Biochemist: What surface does the binder cover on this RNA 2',3'-cyclic phosphodiesterase from Streptomycetaceae? The design is a 63-residue minibinder.

The target sequence is: MRLFVAVNPPARAVQELAAAASRLRDLPGADRLRWSESAGWHLTLAFLGDVPADEVPEISRKLAGVAAEHAGFRLRLGGGGTFGDRVLWCGVAGATAALRRLAEDVRDALDVTDDHRFHPHLTLARSRFGDRGMRAMADAMAGFRGVEWEAGEIRLMRSETGFGPARYSVVDGWRLRAQGRGELRDERTPRP

The starting binder is: SEEEEDMLMQDIKQQVDMEEYEKIFQKLLEENKKKGGKKSKLQIMLDALDVYYDEEEKKAKKQ

Predicted complex (target, then binder):
Amino acid sequence: MRLFVAVNPPARAVQELAAAASRLRDLPGADRLRWSESAGWHLTLAFLGDVPADEVPEISRKLAGVAAEHAGFRLRLGGGGTFGDRVLWCGVAGATAALRRLAEDVRDALDVTDDHRFHPHLTLARSRFGDRGMRAMADAMAGFRGVEWEAGEIRLMRSETGFGPARYSVVDGWRLRAQGRGELRDERTPRP
Amino acid sequence: SEEEEDMLMQDIKQQVDMEEYEKIFQKLLEENKKKGGKKSKLQIMLDALDVYYDEEEKKAKKQ
Repeated sequence: MRLFVAVNPPARAVQELAAAASRLRDLPGADRLRWSESAGWHLTLAFLGDVPADEVPEISRKLAGVAAEHAGFRLRLGGGGTFGDRVLWCGVAGATAALRRLAEDVRDALDVTDDHRFHPHLTLARSRFGDRGMRAMADAMAGFRGVEWEAGEIRLMRSETGFGPARYSVVDGWRLRAQGRGELRDERTPRP
Repeated sequence: SEEEEDMLMQDIKQQVDMEEYEKIFQKLLEENKKKGGKKSKLQIMLDALDVYYDEEEKKAKKQ
């Protein structure tokens, strides 16, 4: 099984990003890209690769232990960038130091050796051969600032590849510790 | 930059069979060394991704 550990933005954050991404689809070149479906949007903490199914119970136990030692924290989606002309992404802001510590602890608990530093992002679209229009789309995302939301759960995710668009399914999930009372906000912006 | 390489590798891991990708990457890395090492690591990573998808497309067409 190809497995990874992720934080998934809540429905309100997904809906807000979907509206912003919908405007990008009106830009030149958008129809040439492979767009990620909003149902599959996630922030990857650790990639595990191919894992035998009989190892999943131990992985789940370790992840439950990590989740129990981390409080929930506040994030927001915002901004955009590219990797060359091949990947279009949305940025992450807020308590990114807490997100990095969670990712590091997940990687340590699962013995994931990775020479690459953790930099959170959300992939919006890809291009197999590169698309010069991606930079204009990333620039259009520069002003996007999502609502604040709680990262309150980690999930073990399964990825299926080699048969069209990437497909993701949830294997299991664990709640982080509750934050202090009264700090969780409604995603709607208060009106004066 | 090193941040871009880190972020791109995280994304590549989500999309590809890393065993297959790594073989391609190492081959292209060695070819770059023989040619004087002029391509950046980021460019080699992207070139390897192109080769990976080309090979996957050929496998799909054989079916």

Structural biologist: It covers several strands and nearby loops, a surface rich in aromatic residues, histidines and arginines. The structures and binding effects we discuss may be plausible, but all are computed, not measured.

Biochemist: Does changing glutamate 4 to lysine and leucine 8 to lysine make this a better binder?

Structural biologist: No, it is predicted to be worse. Both sit in the binder's first helix. Neither the start nor this variant has a reliable placement on the target, so contacts cannot explain the loss. The start remains the current lead.

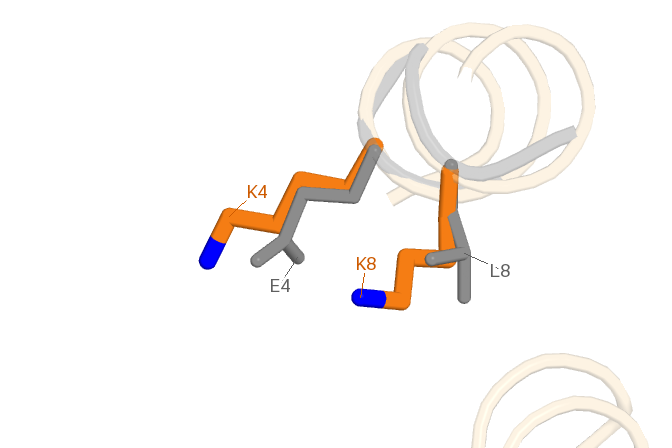
Glutamate 4 and leucine 8 to lysine, with the old binder overlaid on the new pose: old side chains are gray, new ones orange, and target residues, blue elsewhere, are too distant to draw. Throughout, dashed lines are the polar contacts of just the one model drawn; a bond that most other predictions lack is treated as absent in the text.

Biochemist: How does methionine 9 to leucine compare with the current lead?

Structural biologist: It matches it closely in predicted affinity and is not kept. Both side chains are hydrophobic and similar in size, and the pose stays uncertain.

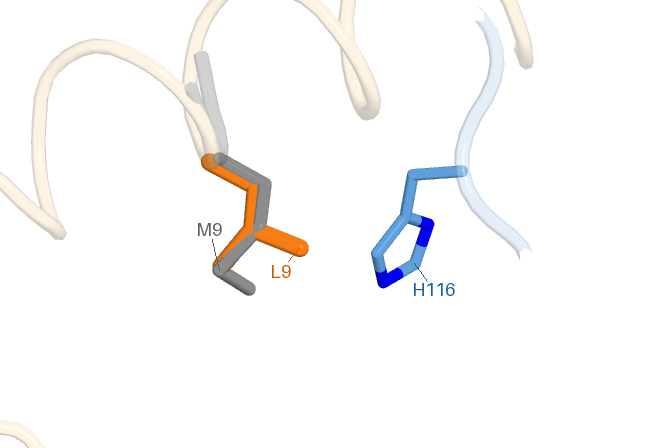
Methionine 9 to leucine, with target His116.

Biochemist: Would aspartate 11 to proline give a stronger or a weaker candidate?

Structural biologist: Weaker, the prediction suggests. There is no dependable pose to read, but proline lacks the backbone amide hydrogen a helix needs and may distort the first helix.

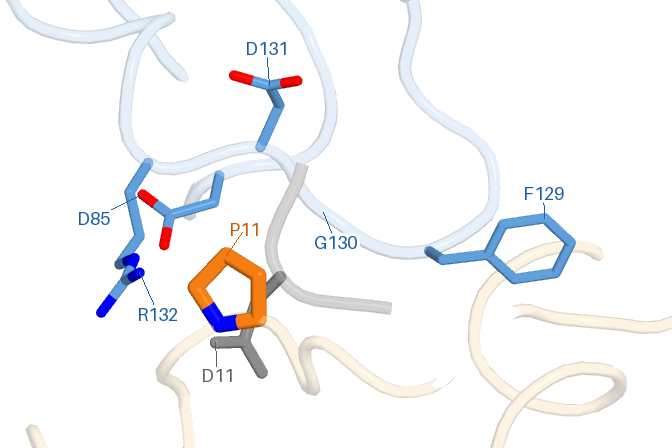
Aspartate 11 to proline, with the old binder overlaid on the new pose, near target Asp85, Phe129 and Arg132.

Biochemist: What would you expect from methionine 7 to glutamate?

Structural biologist: Expect weaker binding. Placement is still unresolved, though putting a charge in place of a flexible hydrophobic side chain could be costly if this position needs to be buried.

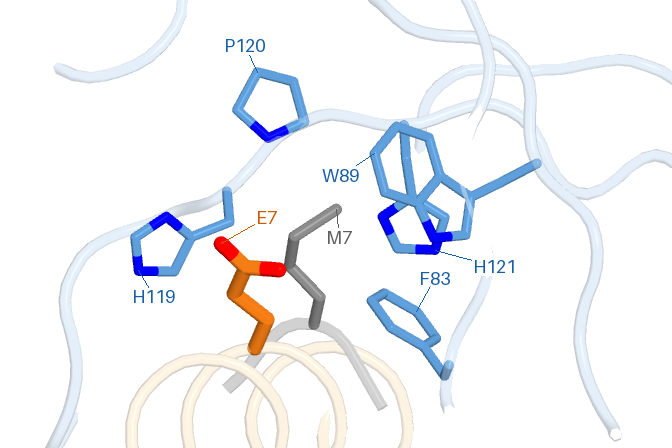
Methionine 7 to glutamate, with target Phe83, Trp89, His119 and His121.

Biochemist: Does glutamate 4 to aspartate improve binding?

Structural biologist: No, it is no different in the prediction. The side chain shortens but keeps its charge, and the binder still finds no settled position. The start remains the current lead.

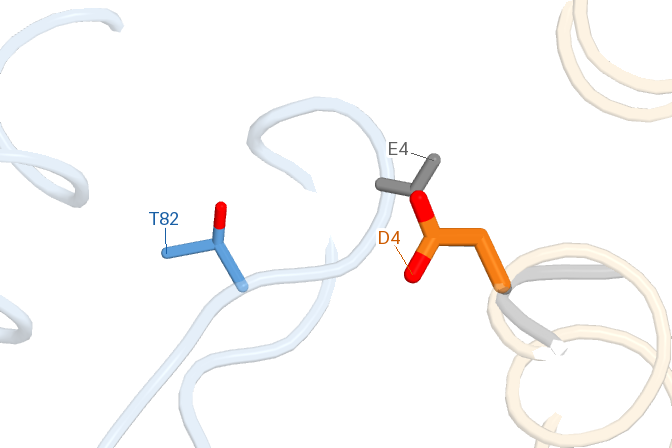
Glutamate 4 to aspartate, with target Thr82.

Biochemist: How does leucine 8 to tryptophan, with aspartate 11 to threonine, compare?

Structural biologist: Its computed affinity falls short of the current lead's. Tryptophan adds bulk, while threonine removes a charge and suits helices poorly. With two mutations and no trustworthy pose, I cannot assign the blame.

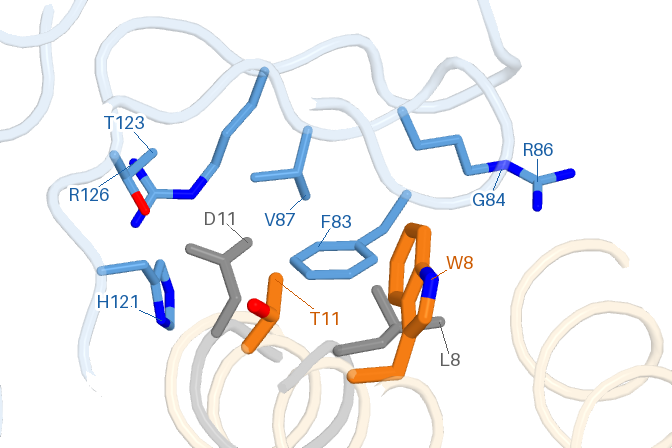
Leucine 8 to tryptophan and aspartate 11 to threonine, with target Phe83, His121 and Thr123.

Biochemist: Is aspartate 6 to asparagine stronger or weaker?

Structural biologist: Neither; it is modelled as equivalent and is left behind. Asparagine keeps the shape without the charge, but the doubtful pose says little about what this position needs.

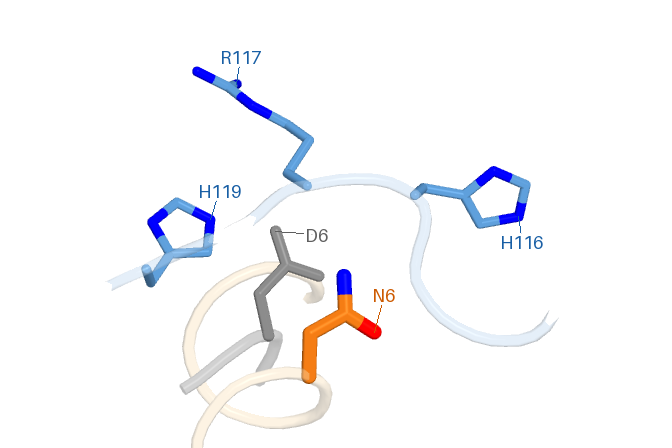
Aspartate 6 to asparagine, with target His116, Arg117 and His119.

Biochemist: What should I expect from glutamate 2 to lysine?

Structural biologist: Expect stronger binding, and this becomes the current lead. The binder now has a credible pose, with Lys2, near the start of the first helix, just brushing the target's Asp115 and His116. So light a contact explains little, though reversing the charge may relieve repulsion from that acidic loop.

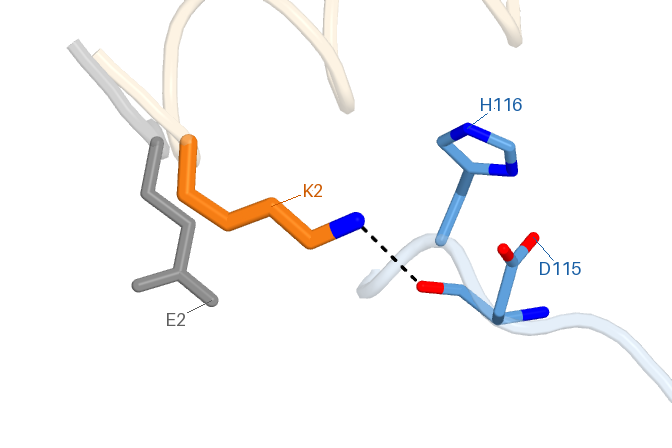
Glutamate 2 to lysine, with target Asp115 and His116.

Biochemist: Does glutamate 57 to arginine make it a better binder?

Structural biologist: No, a worse one, by prediction. In the current lead, Glu57 on the third helix forms a salt bridge with the target's Arg128. Arginine would set like charges together, which may be why the pose becomes unreliable.

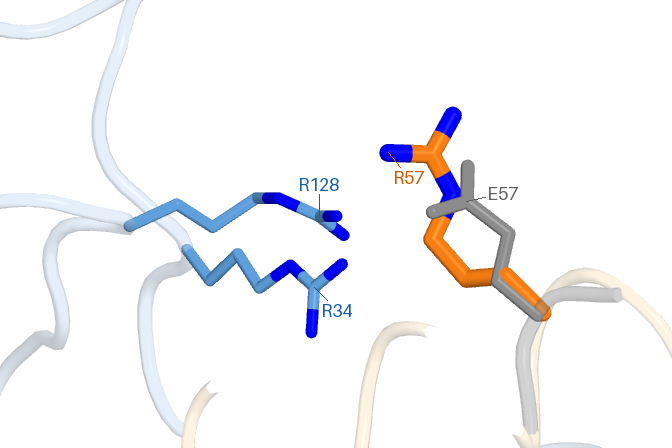
Glutamate 57 to arginine, overlaid on the earlier design's pose, with target Arg34 and Arg128.

Biochemist: How does glutamate 3 to aspartate, plus glutamate 57 to lysine, measure up?

Structural biologist: It is predicted to fall short. Glu3 rests against the target's His119 and Glu57 pairs with Arg128, whereas the variant has no clear placement. A positive charge at 57 again looks unwelcome, but the shorter residue at 3 could contribute.

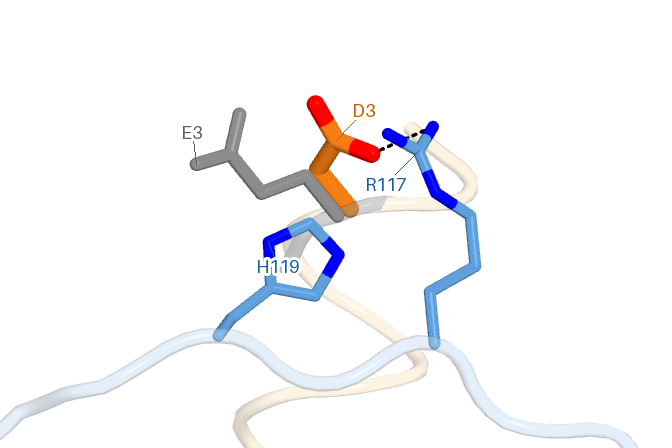
Glutamate 3 to aspartate, with target Arg117 and His119.

Biochemist: Would glutamate 4 to arginine with methionine 7 to threonine be stronger or weaker?

Structural biologist: Much weaker, according to the prediction, and the pose is no longer credible. Glu4 only grazes the target's Thr82 and Phe83, but Met7 nestles among its Phe83, Trp89, His119 and His121. Threonine is probably too short to fill that aromatic cluster. That fits the loss with glutamate at 7, although Arg4 may share responsibility.

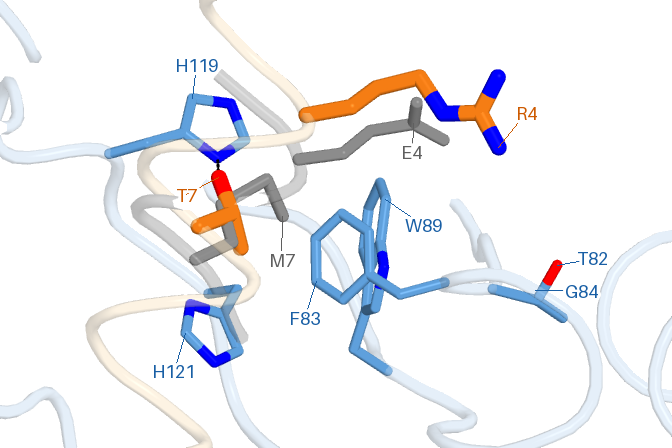
Glutamate 4 to arginine and methionine 7 to threonine, with target Phe83, Trp89, His119 and His121.

Biochemist: What would you expect from glutamate 4 to valine and methionine 9 to glutamine?

Structural biologist: Expect weaker binding, with an uncertain pose. Met9 lies against the target's His116, and polar glutamine may cover that ring less well. Branched valine, replacing the lightly touching Glu4, may also destabilize the helix. The two effects cannot be separated.

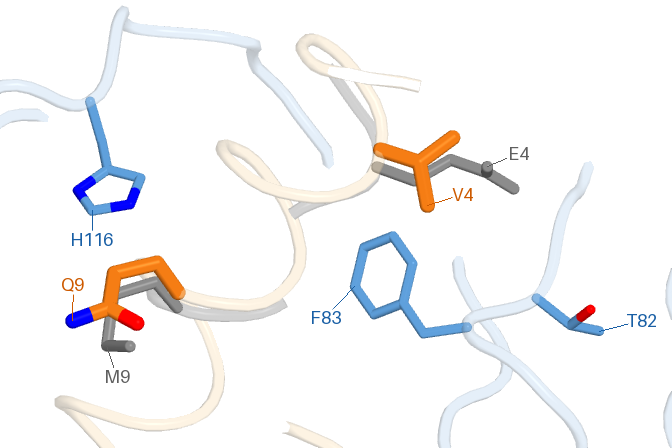
Glutamate 4 to valine and methionine 9 to glutamine, with target Thr82, Phe83 and His116.

Biochemist: Does glutamate 4 to alanine make a better binder?

Structural biologist: Yes, a far better one in the prediction, and it becomes the current lead. Where glutamate skims the target's Thr82 and Phe83, alanine sits against Phe83. The binder's Gln14, Leu42 and Leu49 gain packing with target Phe4, Phe83 and Arg126, respectively, while Asp11 loses its packing with His121, and Lys59 with Phe163. I infer that a small, uncharged, helix-favoring residue lets the binder seat better. Aspartate, lysine, arginine and valine each lack at least one of those qualities.

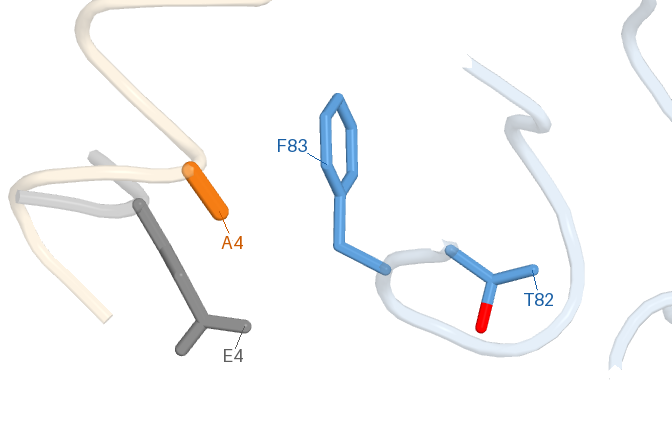
Glutamate 4 to alanine, with target Thr82 and Phe83.

Biochemist: How does glutamine 14 to glycine compare with the current lead?

Structural biologist: It matches it closely in predicted affinity, so glutamine stays. Late in the first helix, Gln14 contacts the target's Phe4 and hydrogen bonds to Thr44 and the Gly40 backbone, while its own backbone bonds to Ser159. Glycine trades all that for a backbone bond to Tyr168, and the binder's Gln10 gains contact with target Phe118. The contacts do not explain why so large a loss costs so little.

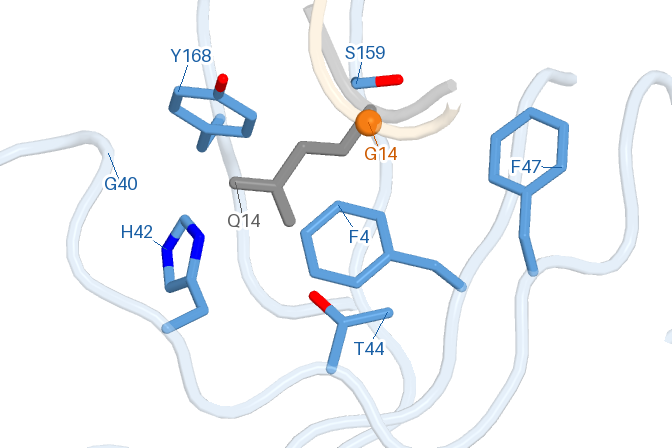
Glutamine 14 to glycine, with target Phe4, Gly40, Thr44, Ser159 and Tyr168.

Biochemist: Would glutamate 3 to isoleucine with glutamine 43 to aspartate be stronger or weaker?

Structural biologist: Stronger, by prediction, and both mutations enter the current lead. Isoleucine keeps glutamate's contact with the target's His119 but offers a hydrophobic surface. On the third helix, Gln43's hydrogen bond to target Arg86 gives way to a salt bridge and a backbone hydrogen bond from Asp43. Both make chemical sense, but neither can be credited alone.

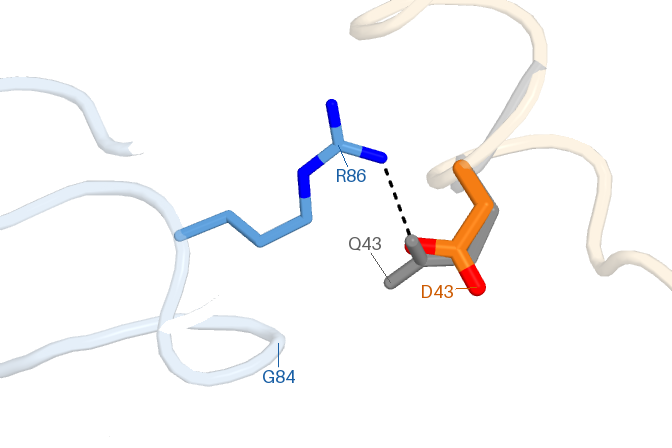
Glutamine 43 to aspartate, with target Gly84 and Arg86.

Biochemist: What would you expect from aspartate 11 to asparagine and aspartate 17 to glutamate?

Structural biologist: Expect much weaker binding. Asp11 lies against the target's His121 and hydrogen bonds to it and Thr123. Asparagine keeps the Thr123 bond but exchanges His121 for contact with Phe83. In the following loop, Asp17 hardly reaches target Arg2 and Thr161, whereas glutamate forms a salt bridge with Arg2.

The binder's Gln10 and Gln15 gain bonds to target Thr44 and Arg126, but Ala4 leaves Phe83, and Met7 and Gln14 lose their bonds to His121 and Gly40. I suspect that losing Asp11 shifts the helix, though Glu17 is not cleared.

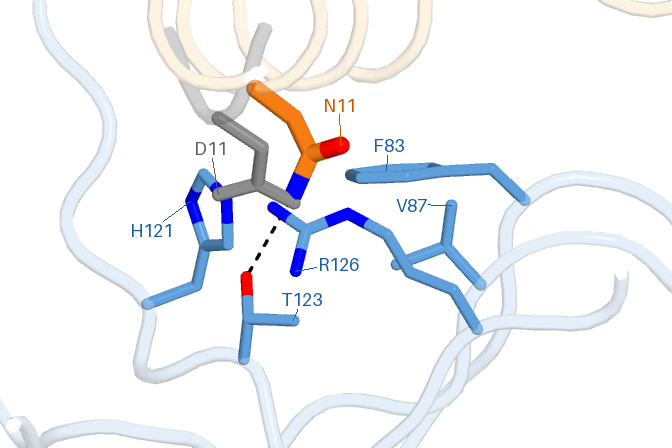
Aspartate 11 to asparagine, with target Phe83, His121 and Thr123.

Biochemist: Does aspartate 17 to asparagine with glutamate 56 to leucine improve it?

Structural biologist: No, predicted binding is about the same, and neither is kept. Residue 17 stays peripheral, just reaching the target's Thr161, while residue 56 on the third helix moves from target Gly162 to Gly164. The binder's Asp54 gains a salt bridge to Arg34, and its Tyr53 loses contact with Arg126. These exchanges may cancel out.

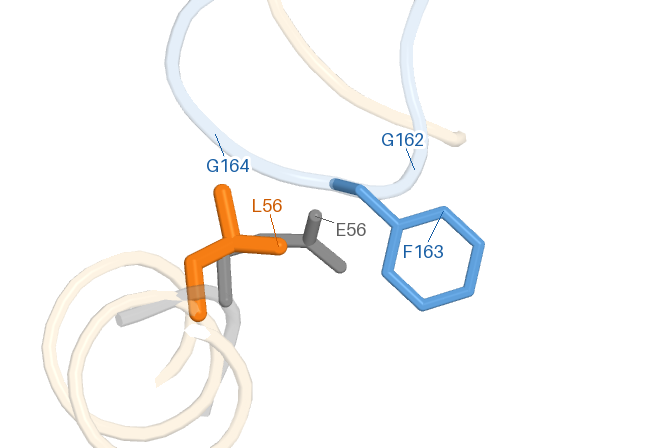
Glutamate 56 to leucine, with target Gly162, Phe163 and Gly164.

Biochemist: How does aspartate 54 to tryptophan compare?

Structural biologist: It falls short in predicted affinity. Asp54, on the third helix, forms a salt bridge with the target's Arg128, while tryptophan makes no consistent contact. The ring apparently offers nothing to replace the charge pair.

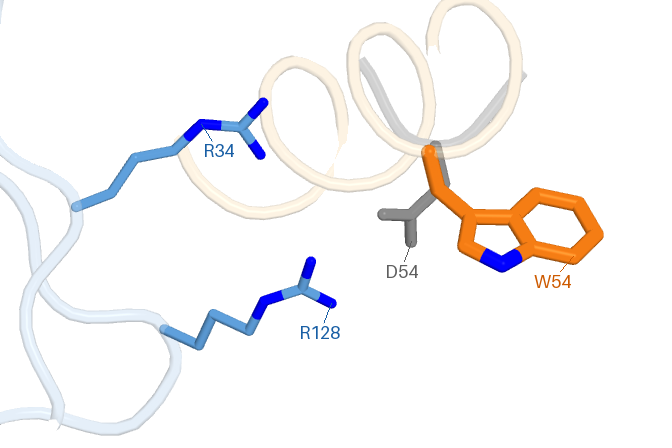
Aspartate 54 to tryptophan, with target Arg34 and Arg128.

Biochemist: Which design is best overall?

Structural biologist: The one carrying glutamate 2 to lysine, glutamate 3 to isoleucine, glutamate 4 to alanine and glutamine 43 to aspartate. It is predicted to bind far better than the start, and its interface is modelled with confidence.

Its sequence is: SKIAEDMLMQDIKQQVDMEEYEKIFQKLLEENKKKGGKKSKLDIMLDALDVYYDEEEKKAKKQ

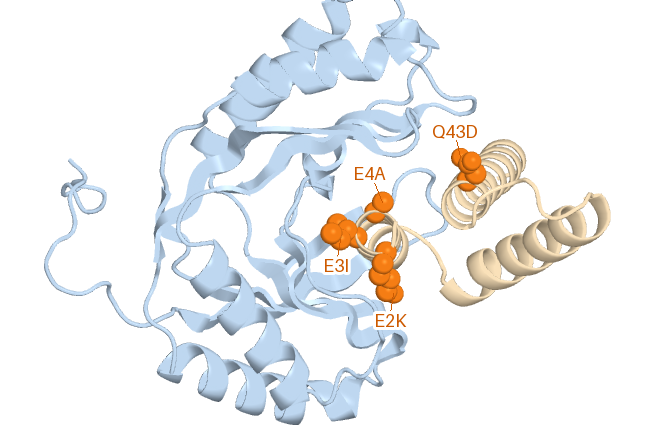
The whole final complex, with the target pale blue, the binder pale orange and side chains that differ from the start as orange spheres.

Biochemist: So what does this target want from a binder?

Structural biologist: On the first helix, the predictions favor a small alanine at 4 against the target's Phe83, a long hydrophobic residue at 7 in the aromatic cluster, and aspartate at 11 bonding to His121 and Thr123. They also favor lysine at 2 beside target Asp115, and nonpolar side chains at 3 and 9 against His119 and His116, though the evidence for those two comes from paired mutations.

On the third helix, they favor acids facing the target's arginines: Asp43, Asp47 and Asp50 at Arg86, with Asp50 also reaching Arg126 and Asp54 pairing with Arg128. The binder's Leu42, Leu46, Leu49 and Tyr53 supply packing, although they are not varied here.

Binder positions 14, 17 and 56 appear more tolerant. The predictions argue against positive charge at 57, tryptophan at 54, a short or charged residue at 7, and replacing Asp11, since every variant that does so fares worse.